Client: The target is arsenate reductase from Pseudomonadota, possibly just one domain of it, and the binder is a nanobody.

Target sequence: MLTIYHNPRCSKSRETLALTEAFAAQHGLELNVVDYQKTPLNRQQLAELHQVLQSEGAVSVTAMVRDNEDEFSALQLSNANDAQLLDALASHPKLLQRPIVRFNQRAAIGRPPELVKAILVAP

Starting design: EVQLVESGGGLVQPGGSLRLSCAASGFALEFYLMSWVRQAPGKGLEWIGRIDTEGSTDYNPSLKSLVTISRDNSKNTLYLQMNSLRAEDTATYYCATGDDDDLPFSPDNYWGQGTTVTVSS

What is the site like?

Consultant: It combines helical residues, including S11, K12, R14, E15 and A18, with loop residues such as R9, C10, R66, N68, E69, R98 and R111. The structures and outcomes here are all computed, with no lab measurement behind them. Numbering runs sequentially along each chain and follows no antibody scheme.

Client: Does D99N in the binder's CDR3 help or hurt?

Consultant: It hurts predicted binding, so the starting design remains the current lead. D99 rests against target C10 and S11 and hydrogen-bonds to S11. Asparagine is similar in size but neutral, and with it the binder cannot be placed reliably. I infer that the charge matters near so many basic target residues.

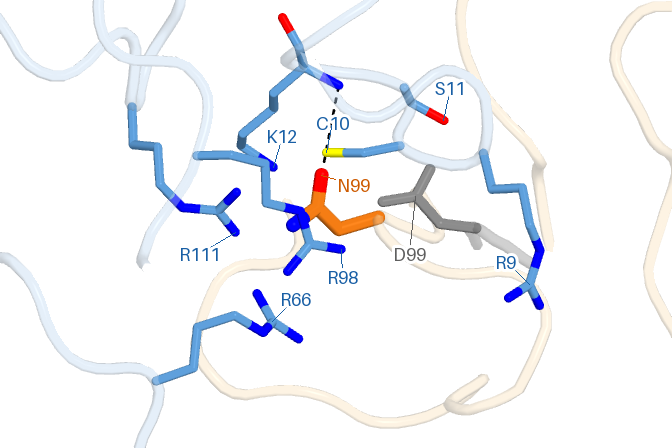
D99N is shown with the old side chain in gray, the new one in orange, and target residues, including C10 and S11, in blue. In every panel, a dashed line is a polar contact in that particular model; the discussion ignores those that don't recur across predictions.

Client: What's the binding verdict on G98L?

Consultant: Favorable: predicted binding is much stronger, and this design becomes the current lead. Either residue at this CDR3 position hydrogen-bonds to target S11 through its backbone. Next door, binder D99 trades its C10 contact and some S11 contacts for a salt bridge with target R111, while binder D101 comes near the like-charged target E69. Leucine adds no contact itself, so it may work by shaping the loop.

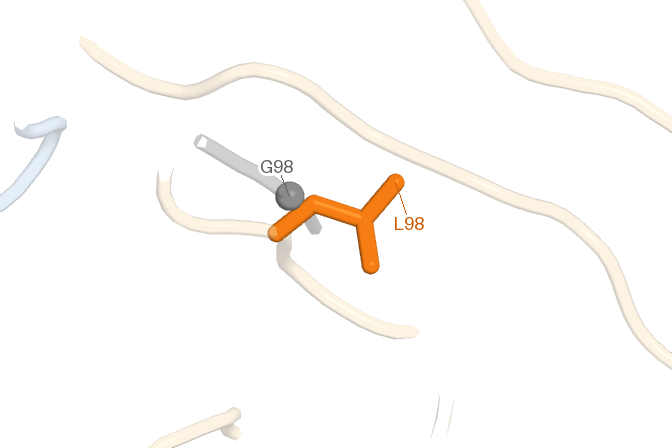
G98L is shown, with no target residue close enough to be drawn.

Client: Should I expect S106T to boost binding?

Consultant: Yes, a boost is predicted, and the mutation is carried forward. This CDR3 serine only grazes target N68, and threonine makes no lasting contact, so the contacts don't explain the gain.

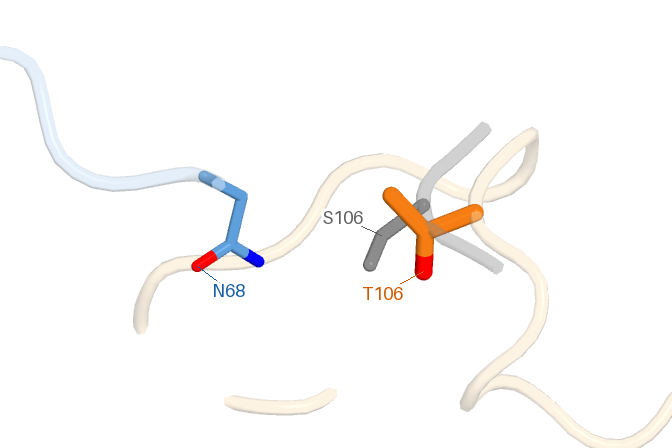
S106T is shown with target N68.

Client: Characterize the effect of A28S+L29F+L33A on binding.

Consultant: Favorable: modelled binding improves, and all these CDR1 mutations join the current lead. S28 keeps the backbone hydrogen bond to target E15 and adds packing and further hydrogen bonding there, as suits a hydroxyl beside a carboxylate. Position 29 makes no consistent target contact either way, and A33 retains the backbone bond to target S11. Binder R50 also ends up near target R9, a like charge. No single mutation can take the credit.

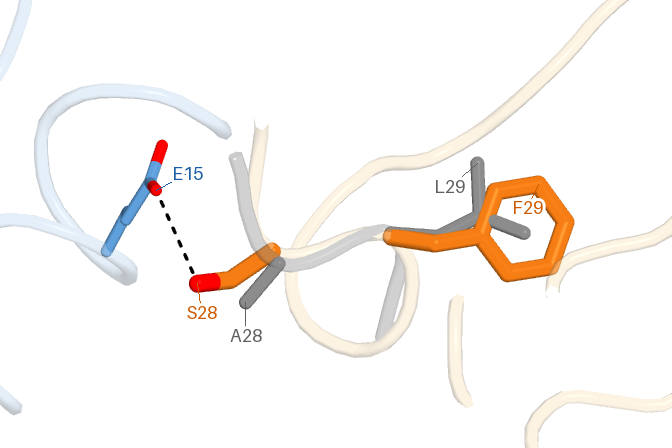
A28S+L29F is shown with target E15.

Client: Tell me what A33W does to affinity.

Consultant: It lowers predicted affinity sharply, so A33 stays. Tryptophan keeps the backbone bond to target S11 and adds packing against R9 and R14. However, binder D101 loses its backbone bond with target R9 and its salt bridge with R14. The large ring seems to gain its contacts at the expense of CDR3.

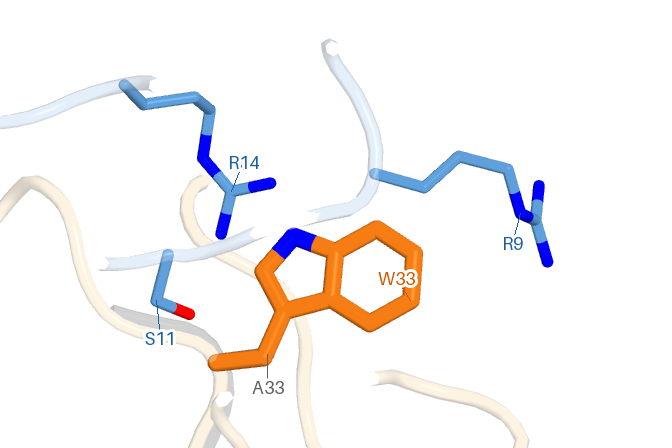
A33W is shown with target R9, S11 and R14.

Client: If you tried D99Q, what outcome would you anticipate?

Consultant: A steep decline in predicted binding. In the current lead, D99 forms salt bridges with target K12, R98 and R111. Glutamine keeps the backbone bond with target S11, and both touches and hydrogen-bonds to K12, but has no charge to pair with that cluster. Binder S28 also loses its backbone bond to target E15. New salt bridges from binder D100 to target R66 and binder D108 to target K12 apparently cannot compensate.

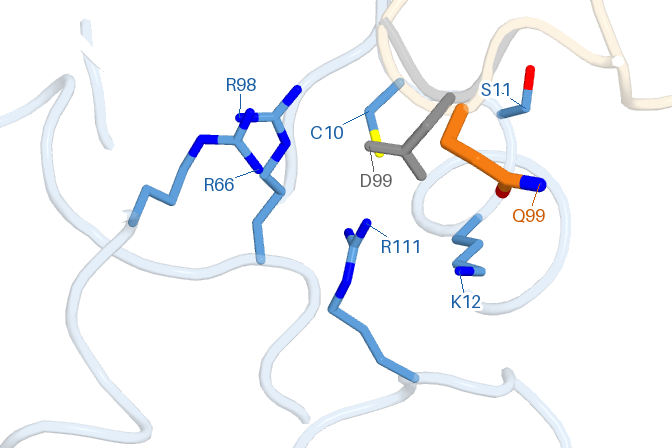
D99Q is shown among target residues including K12, R98 and R111.

Client: Does A33W+L98H+T106S help or hurt?

Consultant: It hurts predicted binding and is not kept. W33 and H98 preserve the backbone bonds to target S11, W33 leans on target R14, and position 106 still just brushes target N68. Binder D100 gains a salt bridge with target R66, but D99 loses its bridge to target R98, and D101 its backbone bond with target R9. The decline is milder than with A33W alone, for reasons the contacts leave unclear.

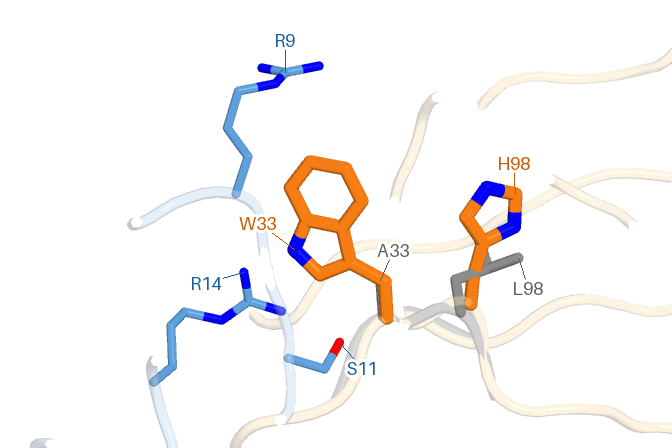
A33W+L98H is shown with target R9, S11 and R14.

Client: What's the binding verdict on D99N, this time in the current lead?

Consultant: Unfavorable: much weaker binding is predicted. Asparagine keeps the backbone bond with target S11 and lies against K12, but the salt bridges to target K12, R98 and R111 disappear. Binder D100 again picks up target R66 without rescuing the design. Since both neutral amides fare badly whatever their length, charge is the likely requirement, and D99 stays.

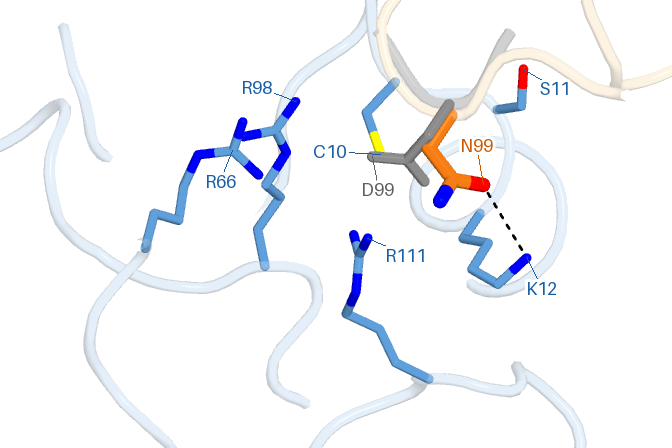
D99N is shown among target residues including S11, K12, R98 and R111.

Client: Should I expect F31Y to boost binding?

Consultant: No, expect essentially no change, and the current lead keeps F31. Both rings lie against target R14, E15 and A18, and both backbones hydrogen-bond to R14. The added hydroxyl appears to be tolerated without finding a partner.

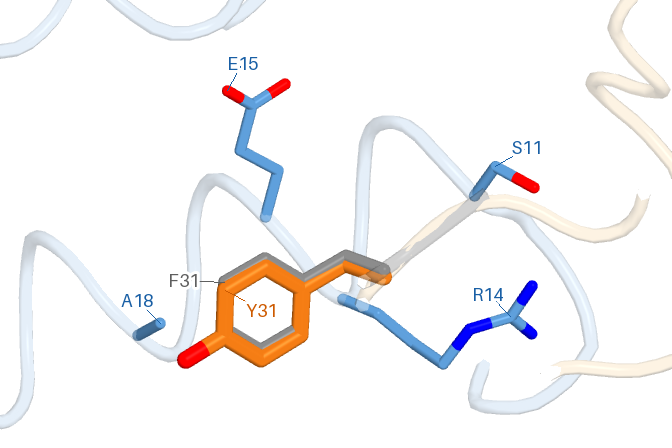
F31Y is shown with target S11, R14, E15 and A18.

Client: Characterize the effect of Y32V.

Consultant: Unfavorable: modelled binding suffers greatly, so Y32 stays. This CDR1 tyrosine spreads across target S11, K12 and E15 and hydrogen-bonds to E15. With valine, no dependable arrangement of the complex emerges. Presumably a short, branched side chain can replace neither the ring's reach nor its hydroxyl.

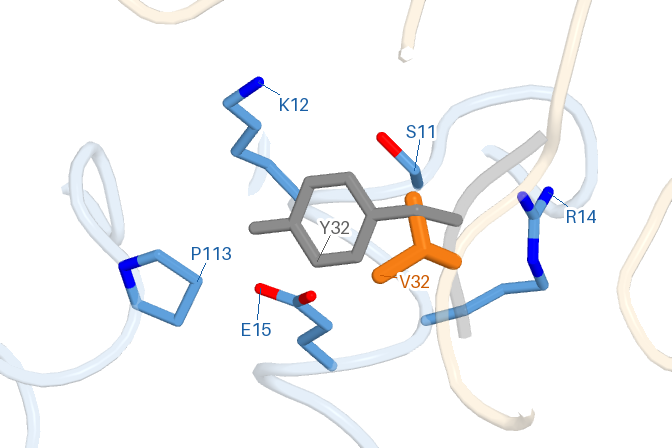
Y32V is shown among target residues including S11, K12 and E15.

Client: Tell me what S28K+F31E+T106Q does to affinity.

Consultant: It lowers predicted affinity greatly, and the design is set aside. The mutations replace the serine that bonds to target E15, the ring covering target R14, E15 and A18, and a threonine at the fringe of the site. The binder's placement becomes too uncertain to read new contacts. Putting an acid near target E15 in place of a ring could be costly, but that mutation is not isolated.

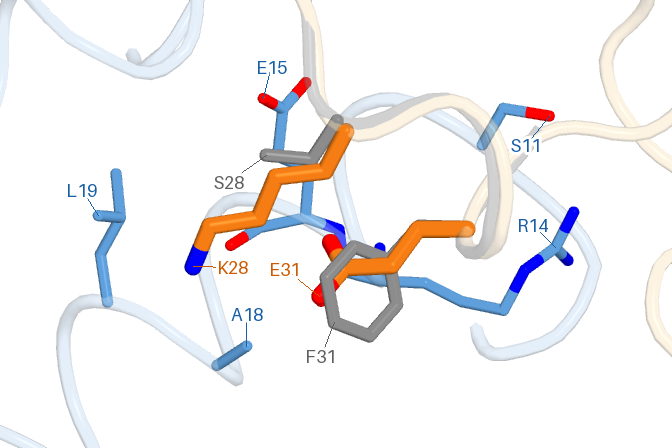
S28K+F31E is shown with the variant laid onto the earlier design's pose, near target residues including R14, E15 and A18.

Client: What outcome would you anticipate from D108T?

Consultant: A large decline in computed binding, so D108 is retained. This CDR3 aspartate forms salt bridges with target R66 and R111 and a backbone hydrogen bond to K12. Threonine merely skims K12, and binder D99 also loses its bridge to target R98. That suggests these arginines need an acidic partner at position 108 too.

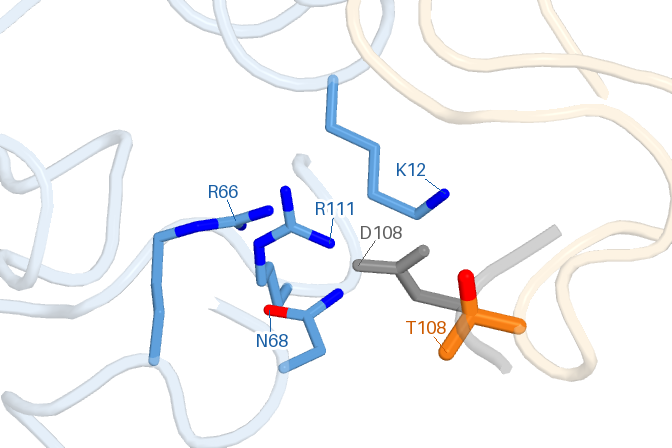
D108T is shown with target K12, R66, N68 and R111.

Client: Does L98P help or hurt?

Consultant: It hurts, by prediction, and L98 stays. Proline loses the backbone bond to target S11, as does neighboring binder D99. Binder D100 loses its salt bridge with target R98, although D99 gains one with target R66. Proline's ring probably imposes a backbone shape that suits S11 poorly, so simply being stiffer than glycine seems insufficient.

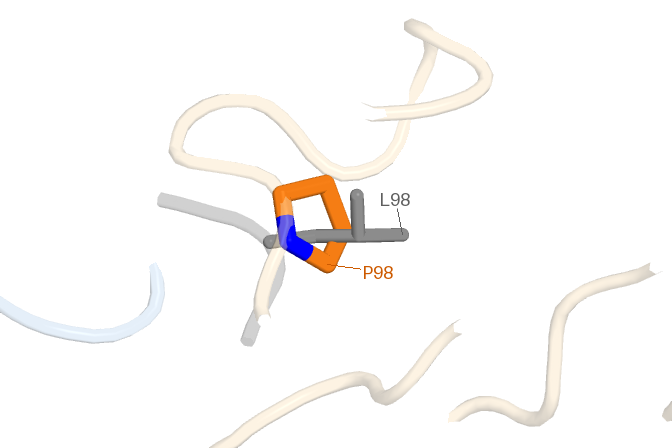
L98P is shown, with no target residue near enough to appear.

Client: What's the binding verdict on A33F+L98D+P107E?

Consultant: Unfavorable: predicted binding is far weaker, and the current lead stands. F33 keeps the backbone bond to target S11 and presses on R14, D98 loses the bond to S11, and E107 gives up proline's faint contact with target N68. Binder D99 shifts against target C10, changes how it bonds to S11 and loses its K12 salt bridge, while binder D100 gains a backbone bond with target R9. The blame cannot be divided, but extra acids evidently don't guarantee a gain at a basic site.

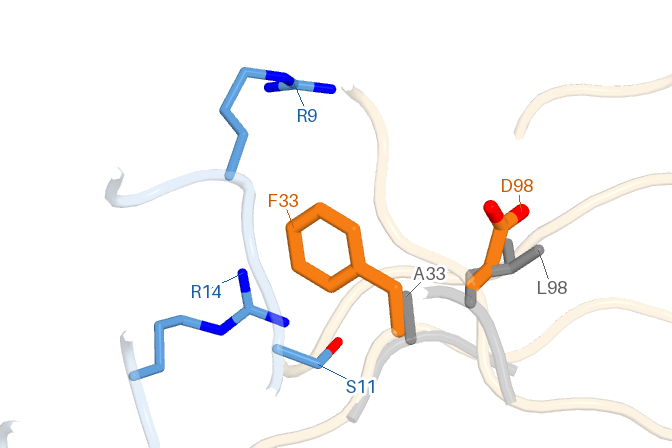
A33F+L98D is shown with target R9, S11 and R14.

Client: Should I expect A33H to boost binding?

Consultant: No, expect a large decline, which leaves A33 in place. Histidine keeps the backbone bond to target S11 and adds nothing of its own. Binder D99 loses its bridge to target R98, while binder D100 gains one to target R66 and binder R50 moves away from target R9. These mixed changes explain the size of the drop poorly, though as with tryptophan, a ring here may disturb CDR3.

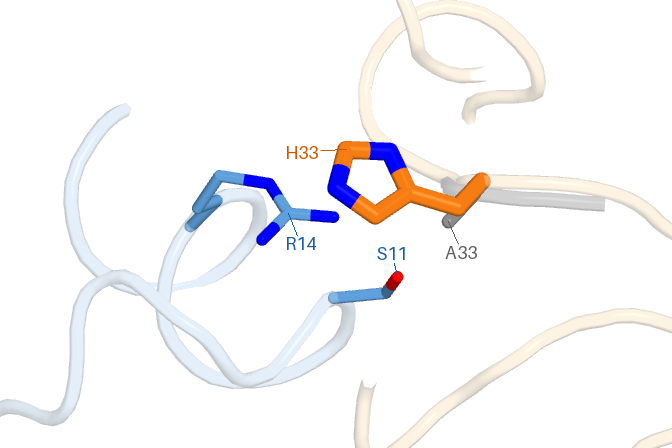
A33H is shown with target S11 and R14.

Client: Characterize the effect of A33F+L103P+T106S.

Consultant: Unfavorable: predicted binding suffers badly, and none of it is kept. F33 adds packing on target R14, P103 settles against target N68 where leucine had no regular contact, and position 106 remains marginal. Binder D100 gains packing on target R9, and binder D102 a salt bridge with target R66. Yet binder D99 loses its backbone bond with target S11 and its bridge to K12. Those losses may outweigh the additions, though no single mutation can be held responsible.

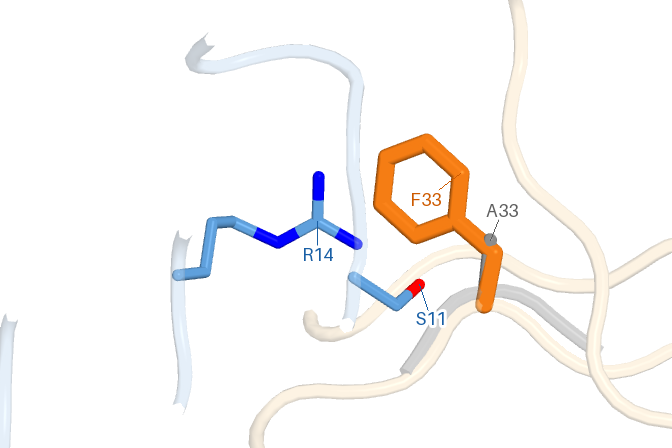
A33F is shown with target S11 and R14.

Client: Tell me what D101S does to affinity.

Consultant: It lowers predicted affinity by a wide margin, so D101 stays. This CDR3 aspartate lies against target R9, bonds with it backbone to backbone, and forms a salt bridge with target R14. Serine hardly reaches R9. The charge probably helps hold this stretch of loop where its backbone can pair with the target's.

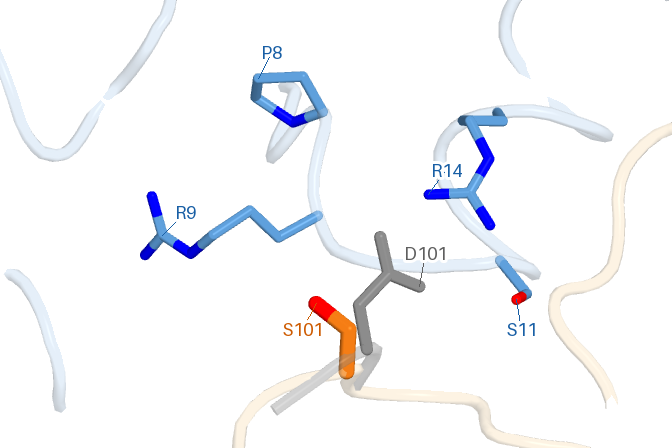
D101S is shown with target P8, R9, S11 and R14.

Client: Which design comes out best overall?

Consultant: The one carrying A28S+L29F+L33A+G98L+S106T. It is predicted to bind far better than the starting design, and its interface is modelled with confidence.

Final design: EVQLVESGGGLVQPGGSLRLSCAASGFSFEFYAMSWVRQAPGKGLEWIGRIDTEGSTDYNPSLKSLVTISRDNSKNTLYLQMNSLRAEDTATYYCATLDDDDLPFTPDNYWGQGTTVTVSS

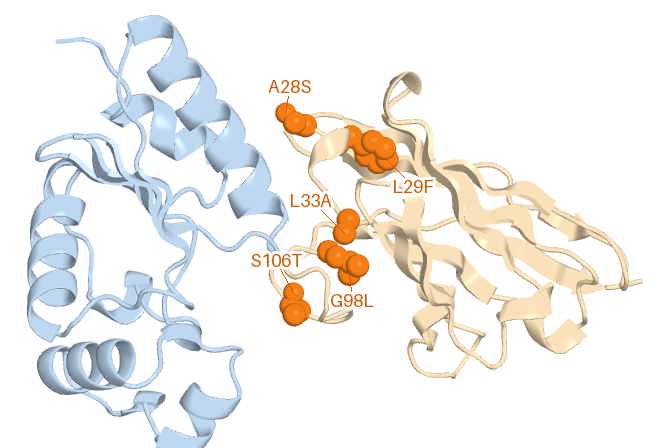
The whole final complex is shown with the target in pale blue, the binder in pale orange, and side chains that differ from the start as orange spheres.

Client: So what does this target want from a binder?

Consultant: The predictions favor well-placed acids in CDR3: D99 facing target K12, R98 and R111, D101 facing target R9 and R14, and D108 facing target R66 and R111. In CDR1, they favor aromatic rings along the target helix, with tyrosine at 32 and either phenylalanine or tyrosine at 31. Serine at 28 suits target E15, although its benefit appears only in combination.

Binder positions 33 and 98 meet target S11 through their backbones, yet their side chains matter: the predictions prefer a small alanine at 33 and leucine at 98. They also prefer threonine to serine at 106, without an evident contact to explain it.

They argue against neutralizing those aspartates, shrinking Y32 to valine, putting a bulky ring at 33, or using glycine or proline at 98. Be wary of added packing that costs D99 or D101 their salt bridges and backbone hydrogen bonds.